# Nanobody variants against the thioesterase YigI

The target is the medium/long-chain acyl-CoA thioesterase YigI from a Rhodobacterales bacterium.

Target sequence: MIKKIEISFKKQIFMKTIGAYLGKTKSGYCEIILPFNKKITQQHGLVHGGILSTIADNACAFAAFSLMKDTFQPLTIEFKINFLTQQDYDYLIAKGIVLRAGKSITHTKSEIYSVLKKKETLISFSTATIKSTKIIKEL

Starting nanobody, numbered sequentially along its chain: EVQLVESGGGLVQTGGSLRLSCTASGSISRFIILGWYRQVPGTQYELVAGISGDDSLKYEDSVKGRFTISRDNAKNTLYLQMNSLKPEDTGMYYCAGLIGLESSESWGQGTQVTVSS

Here is the predicted structure of the unmutated complex.
């Protein structure tokens, strides 16, 4: 569990609005969990693609954040998502994984799974480029 | 670790009612999903009713309008009110939930519900 990620995640009002929760965190890895939620589904119960994009991006950014010095914060500069499928689910889990961390640029991927009765099905795959941005305190 | 303990199962006639209770050993608010599952004859579990941390509700189609899930955070207890029971509702009912920061599930021991014709 990485404390700075937990603190940063809880400051995101939008994540609370969509009902997303932080899951496991470790070096180069972050999970975002999204339980079933009528507020984020389209007709017929499918989750909006923008919501999938939000949790995928956040999982990537926080995976990168786990490898940054505490004086830096992540900024997504490029993001691409492929929507593979959707089905009924008890919860979604976005797994963000660092592929390569450079000094200022971190390459990441994320995979979103639907979980139904403990069975995982891959529903989207994403890549993101994350910039390390220095936190500057003002006078 | 949060433990879940069910109670309230039993034998009831068709058209009757039962109220299941599930008491947690710790704070029920740690669960981001909490719900009732039943084992359908054979080997499959199905979600009967669920409640998420933001109070979104999910019901299996065959129980909609007959079953009501609710929780009492002060008592760390989840409830399932089952009305208009049918023989096909017979099964073992489990209280289960997902704890977010650990990405881990907790399951109770189950309580038997038997609906006679």
């Amino acid at each position: 569990m990485i404390k700075k990620i937990e603190i940063s995640f809880k400051k995101q009002i939008f994540m609370k609005t969509i009902g997303a929760y932080l899951g496991k965190t470790k070096s180069g890895y972050c999970e975002i969990i999204l339980p079933f939620n009528k507020k984020i589904t389209q007709q017929h119960g499918l989750v909006h693609g923008g919501i999938l994009s939000t949790i995928a991006d956040n999982a990537c950014a926080f995976a990168a954040f786990s490898l940054m010095k505490d004086t830096f914060q992540p900024l997504t500069i490029e993001f691409k998502i492929n929507f593979l499928t959707q089905q009924d689910y008890d919860y979604l889990i976005a797994k963000g994984i660092v592929l390569r961390a450079g000094k200022s640029i971190t390459h990441t991927k994320s995979e979103i799974y639907s979980v139904l009765k403990k069975k995982e099905t891959l529903i989207s795959f994403s890549t993101a480029t994350i910039k390390s941005t220095k936190i500057i305190k003002e006078l | 670790e949060v433990q879940l303990v069910e109670s309230g199962g039993g034998l009831v006639q068709t058209g009757g009612s039962l109220r299941l209770s599930c008491t947690a050993s710790g704070s029920i608010s740690r669960f981001i999903i909490l719900g009732w599952y039943r084992q359908v004859p054979g080997t499959q579990y199905e979600l009967v009713a669920g409640i998420s941390g933001d109070d979104s509700l999910k019901y299996e189609d065959s129980v909609k309008g007959r079953f009501t899930i609710s929780r009492d955070n002060a008592k760390n207890t989840l409830y399932l009110q089952m009305n208009s029971l049918k023989p096909e509702d017979t099964g073992m009912y489990y209280c289960a939930g997902l704890i977010g920061l650990e990405s881990s599930e907790s399951w109770g021991q189950g309580t038997q519900v038997t609906v006679s014709s």

All structures and effects described here come from computational prediction, not from measurement.

## Variant 1

Problem: Tell me whether changing the binder's Ile33 to Leu and Lys58 to Glu affects predicted binding.

Solution: It seems to: predicted binding weakens, so the starting design stays. Ile33, in CDR1, rests on the target's Pro35 and Tyr91. Lys58, in CDR2, lies against target Phe36, forms salt bridges with Asp88 and Asp90, and hydrogen-bonds to the Tyr89 backbone. The variant has no reliable pose, but glutamate facing these aspartates would plausibly turn attraction into repulsion.

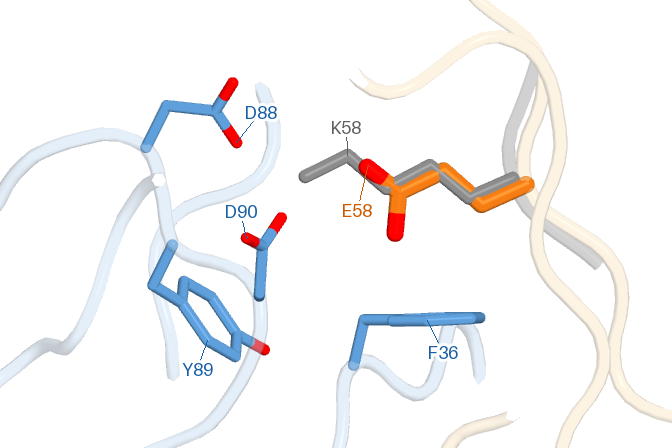
Lys58 to Glu, overlaid on the earlier pose near target Phe36, Asp88 and Asp90, with the old side chain gray, the new one orange and target residues blue. These views use one predicted model apiece and draw its polar contacts as dashes; the description keeps to bonds found in a majority of the models.

## Variant 2

Problem: Pick the right word for predicted binding with the binder's Ile32 to Tyr and Leu101 to Phe: stronger or weaker?

Solution: Weaker, and both are dropped. Ile32 sits against the target's Tyr21, Ile33 and Pro35, while Leu101, in CDR3, meets target Leu22. Rigid aromatic rings may fit these hydrophobic spots poorly, though the placement is uncertain and neither replacement is tested alone.

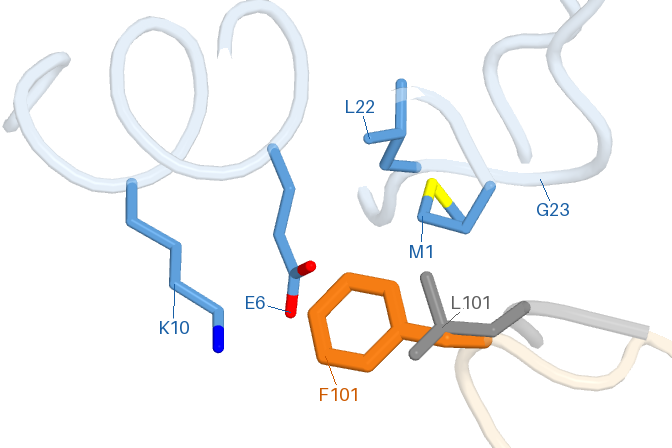
Leu101 to Phe, with target Met1, Glu6 and Leu22.

## Variant 3

Problem: What does changing the binder's Lys58 to Gly, Glu102 to Ala and Ser103 to Val do to predicted binding?

Solution: It weakens predicted binding, and the starting design stands. Glu102 only grazes the target's Lys24, but Ser103 rests on that residue and hydrogen-bonds to Glu31. Valine lacks the hydroxyl, and glycine cannot make Lys58's salt bridges. Either loss could explain why no dependable pose emerges.

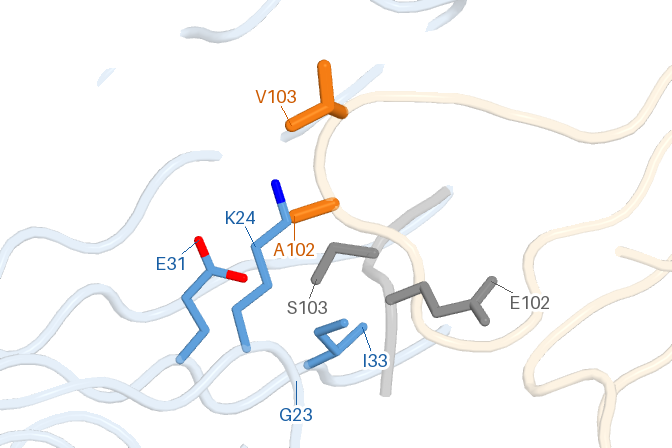
Ser103 to Val and Glu102 to Ala, overlaid on the earlier pose near target Lys24 and Glu31.

## Variant 4

Problem: If the binder's Asp54 were changed to Glu, would predicted binding suffer?

Solution: No, it would actually improve, making this the best design so far. Asp54, in CDR2, hydrogen-bonds to the target's Asn37, whereas the longer glutamate finds no lasting partner. Elsewhere, binder Ser52 gains a hydrogen bond to the target's Phe36 backbone, and Leu101 gains a backbone-to-backbone bond with target Leu22. Lys58 loses its salt bridge to target Asp90. The benefit may come from how the loops settle, since Glu54's own contacts do not explain it.

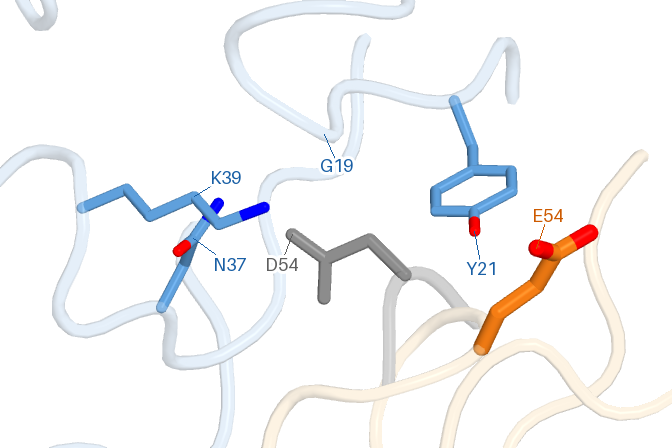
Asp54 to Glu, with target Tyr21, Asn37 and Lys39.

## Variant 5

Problem: Does changing the binder's Leu98 to Asn and Gly100 to Arg cost us anything in predicted binding?

Solution: Yes, a great deal, and the Glu54 design remains ahead. In CDR3, Leu98 covers the target's Ile33 and Tyr91, and Gly100 brushes Leu22. The variant cannot be placed with confidence. Asparagine may be too polar for that hydrophobic patch, or arginine too bulky for the glycine's spot.

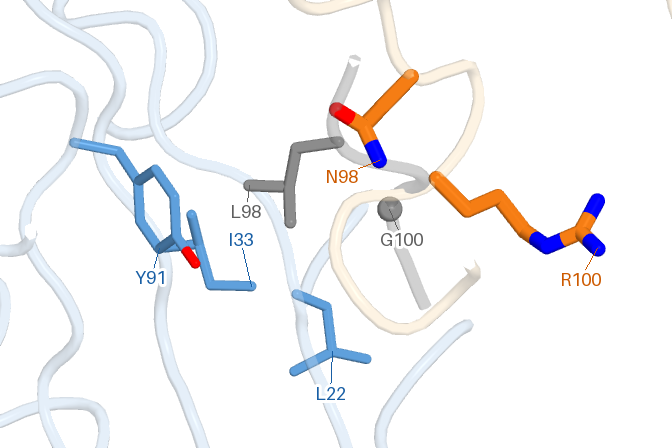
Leu98 to Asn and Gly100 to Arg, with target Leu22, Ile33 and Tyr91.

## Variant 6

Problem: Tell me whether the binder's Gly53 to Phe affects predicted binding.

Solution: It seems to: predicted binding weakens, so glycine stays. This CDR2 residue makes only glancing contact with the target's Tyr21. A ring might in principle stack there, but no trustworthy pose results. The loop may need glycine's small size or backbone freedom.

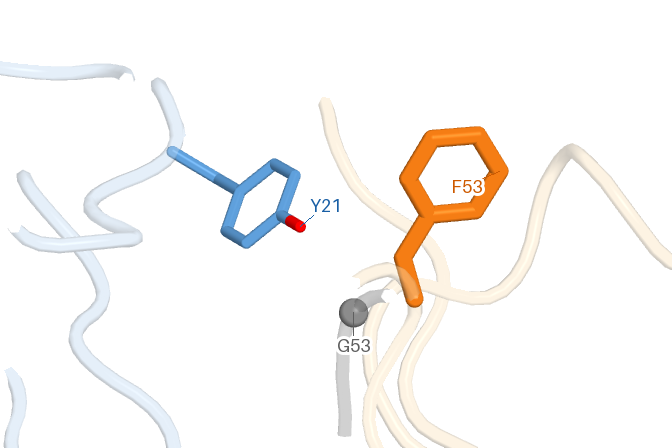
Gly53 to Phe, with target Tyr21.

## Variant 7

Problem: Pick the right word for predicted binding with the binder's Ser103 to Leu: stronger or weaker?

Solution: Weaker, and serine is kept. In the best design so far, Ser103 hydrogen-bonds to the target's Glu31 and to the Lys24 backbone. Leucine's side chain is larger and cannot hydrogen-bond, which may be why the model finds no convincing arrangement.

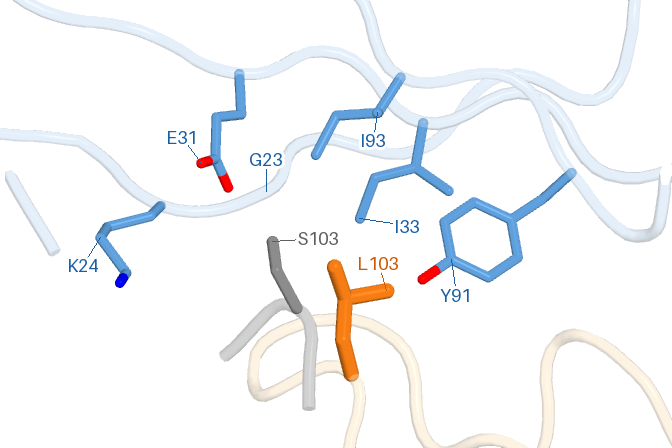
Ser103 to Leu, with target Lys24, Glu31 and Ile33.

## Variant 8

Problem: What does changing the binder's Ile33 to His, Ser52 to Lys and Lys58 to Phe do to predicted binding?

Solution: It weakens predicted binding sharply, and none is kept. All three sit around the target's Pro35 and Phe36, where Ser52 nestles against both and bonds to the Phe36 backbone. Lysine could crowd that spot, histidine adds polarity beside target Pro35, and phenylalanine cannot pair with target Asp88. With the pose unresolved, their shares are unknown.

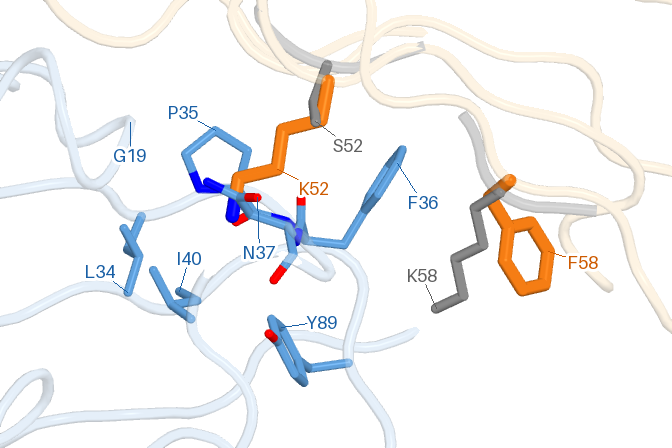
Lys58 to Phe and Ser52 to Lys, overlaid on the earlier pose near target Pro35, Phe36 and Tyr89.

## Variant 9

Problem: If the binder's Ile33 were changed to Arg, Ile51 to Leu and Gly53 to Arg, would predicted binding suffer?

Solution: Yes, severely, so all are discarded. Ile51 has only a marginal contact with the target's Phe36, and leucine is a mild change. The arginines bring long, charged side chains to positions facing target Pro35, Tyr91 and Tyr21. They are the likelier culprits, though no firm pose confirms it.

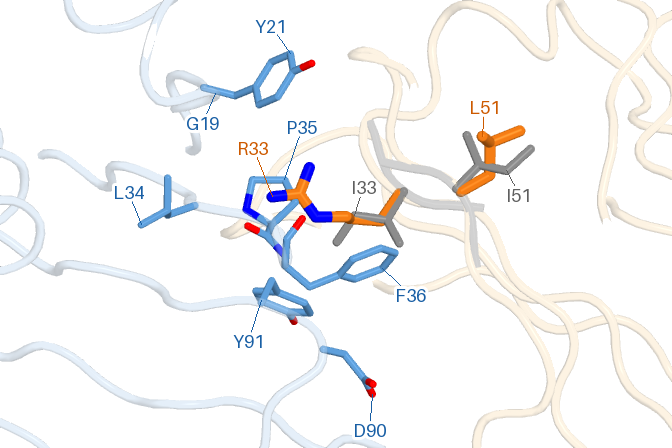
Ile33 to Arg and Ile51 to Leu, overlaid on the earlier pose near target Pro35, Phe36 and Tyr91.

## Variant 10

Problem: Does changing the binder's Ile32 to Val, Ile33 to Thr and Gly53 to Ser cost us anything in predicted binding?

Solution: Yes, the predicted loss is large, and the Glu54 design holds its place. Valine trims the side chain against the target's Tyr21 and Ile33, threonine puts a hydroxyl by Pro35 and Tyr91, and serine restricts the backbone. Lost hydrophobic contact or loop strain could be responsible, but the docking is too uncertain to say.

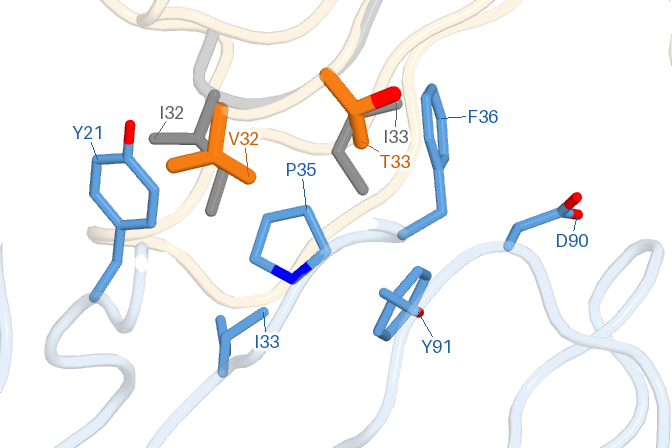
Ile33 to Thr and Ile32 to Val, overlaid on the earlier pose near target Tyr21, Pro35 and Tyr91.

## Variant 11

Problem: Tell me whether the binder's Ser103 to Tyr affects predicted binding.

Solution: It seems to: predicted binding weakens greatly, and serine stays. No credible pose appears. Tyrosine has a hydroxyl too, but at the far end of a ring, probably out of position for serine's bonds to the target's Glu31 and Lys24 backbone.

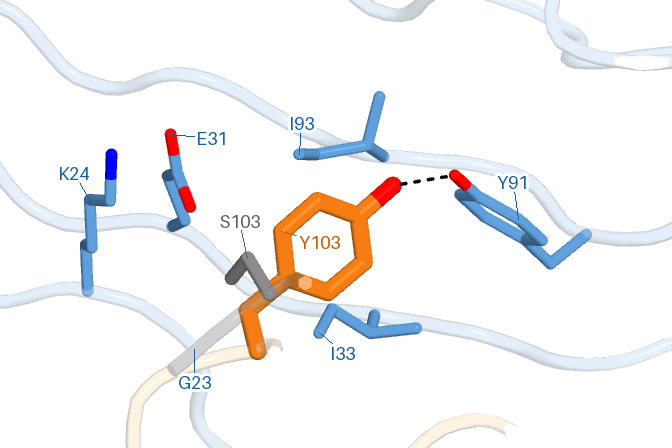
Ser103 to Tyr, with target Lys24, Glu31 and Ile33.

## Variant 12

Problem: Pick the right word for predicted binding with the binder's Ile32 to Val and Ile33 to Leu: stronger or weaker?

Solution: Stronger, and both join Glu54 in the best design so far. Val32 keeps the target's Tyr21 and trades target Ile33 for Pro35. Leu33 keeps target Tyr91 and exchanges Pro35 for Phe36 and Asp90. Binder Glu54 now forms a salt bridge with target Lys16 and hydrogen bonds with Tyr21. Meanwhile, Ser52 lets go of target Phe36, and Leu101 loses its backbone bond to target Leu22.

Reshaping the pair while keeping it hydrophobic seems to reseat the binder. Each replacement appeared earlier in a variant predicted to be weaker, so its companions there may have been the trouble.

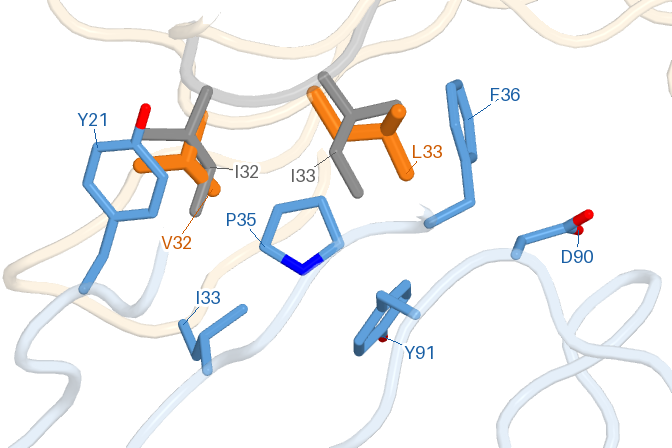
Ile33 to Leu and Ile32 to Val, with target Tyr21, Pro35, Phe36 and Tyr91.

## Variant 13

Problem: What does changing the binder's Ser56 to Thr, Lys58 to Arg and Ser103 to Tyr do to predicted binding?

Solution: It weakens predicted binding drastically, and none carries forward. The binder's position becomes unclear. Threonine adds a branch against the target's Phe36, and arginine keeps a positive charge for Asp88 and Asp90, which Lys58 again bridges in the best design so far. Tyr103 was very damaging alone, so the other two cannot be judged.

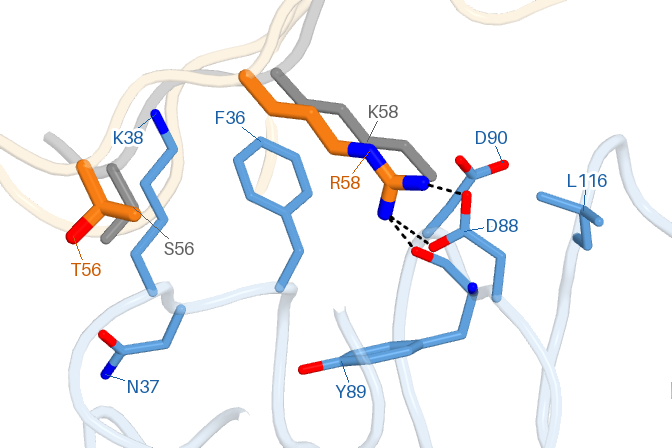
Lys58 to Arg and Ser56 to Thr, with target Phe36, Asp88 and Asp90.

## Variant 14

Problem: If the binder's Lys58 were changed to Tyr and Leu101 to Lys, would predicted binding suffer?

Solution: Yes, badly, and both are rejected. Tyr58 still touches the target's Phe36 but gives up the Asp88 and Asp90 salt bridges and the Tyr89 backbone bond. Leu101 lies against target Met1, Glu6 and Leu22. Lys101 keeps Met1 and pairs with Glu6, but leaves Leu22 and approaches the like-charged Lys10. Binder Glu54 and Ser56 also lose target Lys16 and Phe36, respectively. The new salt bridge apparently cannot repay these losses.

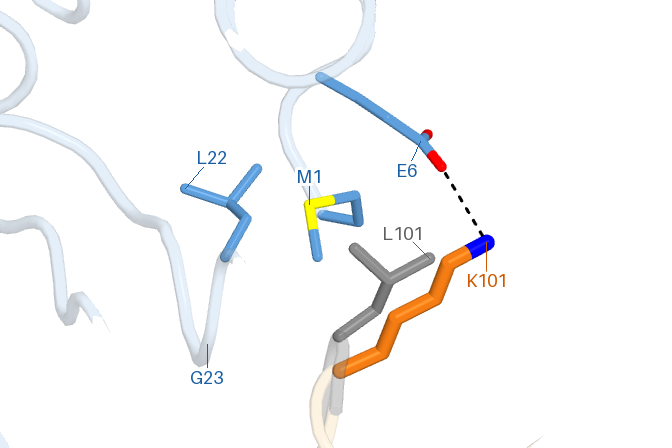
Leu101 to Lys, with target Met1, Glu6 and Leu22.

## Variant 15

Problem: Does the binder's Ser103 to Lys cost us anything in predicted binding?

Solution: Yes, heavily, so serine remains. Despite their opposite charges, lysine only skims the target's Glu31, and serine's hydrogen bonds vanish. Binder Glu105 gains a salt bridge to target Lys118, but both it and Leu33 lose target Tyr91. As with leucine and tyrosine, the side chain seems too large for a site suited to a short hydrogen-bonding group.

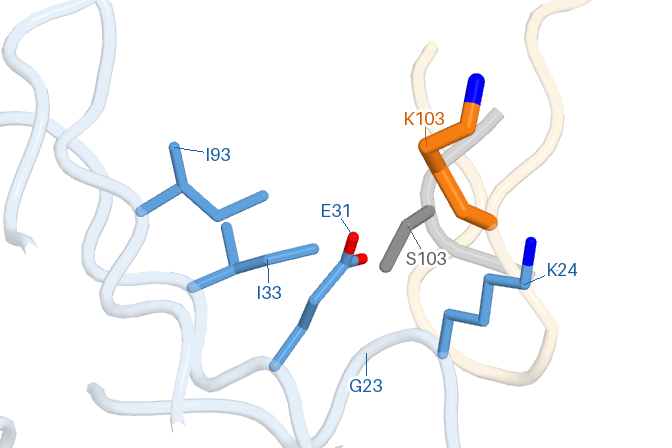
Ser103 to Lys, with target Lys24, Glu31 and Ile33.

## Variant 16

Problem: Tell me whether changing the binder's Ser56 to Asn, Ile99 to Arg and Glu105 to Met affects predicted binding.

Solution: It seems to: predicted binding improves, and all three are kept. Asn56 retains the target's Phe36 and also reaches Asn37. Position 99 has no persistent contact before or after, and Met105 gives up glutamate's hydrogen bond to target Tyr91.

Binder Ser52 regains its packing and backbone bond with target Phe36, and framework Tyr45 meets target Lys118. Leu33 loses target Tyr91, while Glu54 loses its salt bridge to target Lys16 and its backbone bond to Tyr21. A closer fit around Phe36 may explain the gain, but no single replacement can be credited.

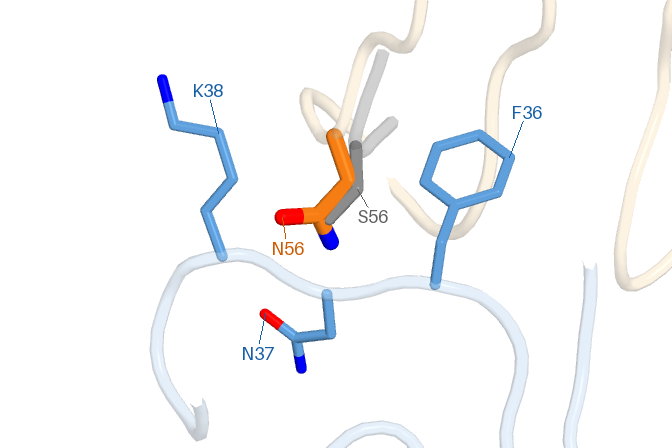
Ser56 to Asn, with target Phe36, Asn37 and Lys38.

## The final design

The best design overall is variant 16: EVQLVESGGGLVQTGGSLRLSCTASGSISRFVLLGWYRQVPGTQYELVAGISGEDNLKYEDSVKGRFTISRDNAKNTLYLQMNSLKPEDTGMYYCAGLRGLESSMSWGQGTQVTVSS

It carries Ile32 to Val, Ile33 to Leu, Asp54 to Glu, Ser56 to Asn, Ile99 to Arg and Glu105 to Met. It is predicted to bind far better than the starting design, with moderate confidence in the modelled interface.

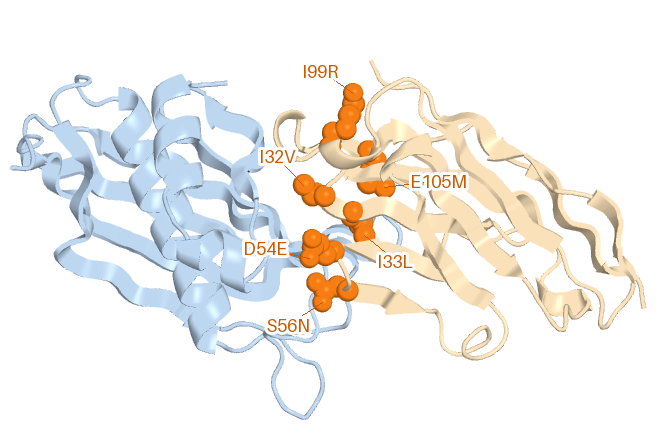
The whole final complex, with the target pale blue, the binder pale orange and side chains that differ from the start as orange spheres.

## What this target wants

The predictions favor medium-sized aliphatic side chains on the target's hydrophobic patches: binder Val32 on Tyr21 and Pro35, Leu33 on Phe36, Leu98 on Tyr91, and Leu101 on Met1 and Leu22. Variants with aromatic, polar or charged residues at these positions all fare worse, though each carries other replacements too.

They also favor precisely placed polar groups. Binder Ser103, bonded to target Glu31 and the Lys24 backbone, is the clearest case, since every larger residue tried alone weakens predicted binding. Binder Lys58 supplies positive charge to target Asp88 and Asp90, and no variant replacing it comes out ahead. The rest of CDR2 does best with compact Ser52 and Asn56 around target Phe36, glycine at 53 and glutamate at 54. Framework residues complete the interface, with Tyr37 and Leu47 at target Asp90, Glu46 at Lys117, and Tyr45 and Trp107 at Lys118.

Above all, the predictions argue against adding bulk at binder positions 53 and 103, and against giving up established hydrogen bonds or hydrophobic contacts merely to put a charge near its opposite.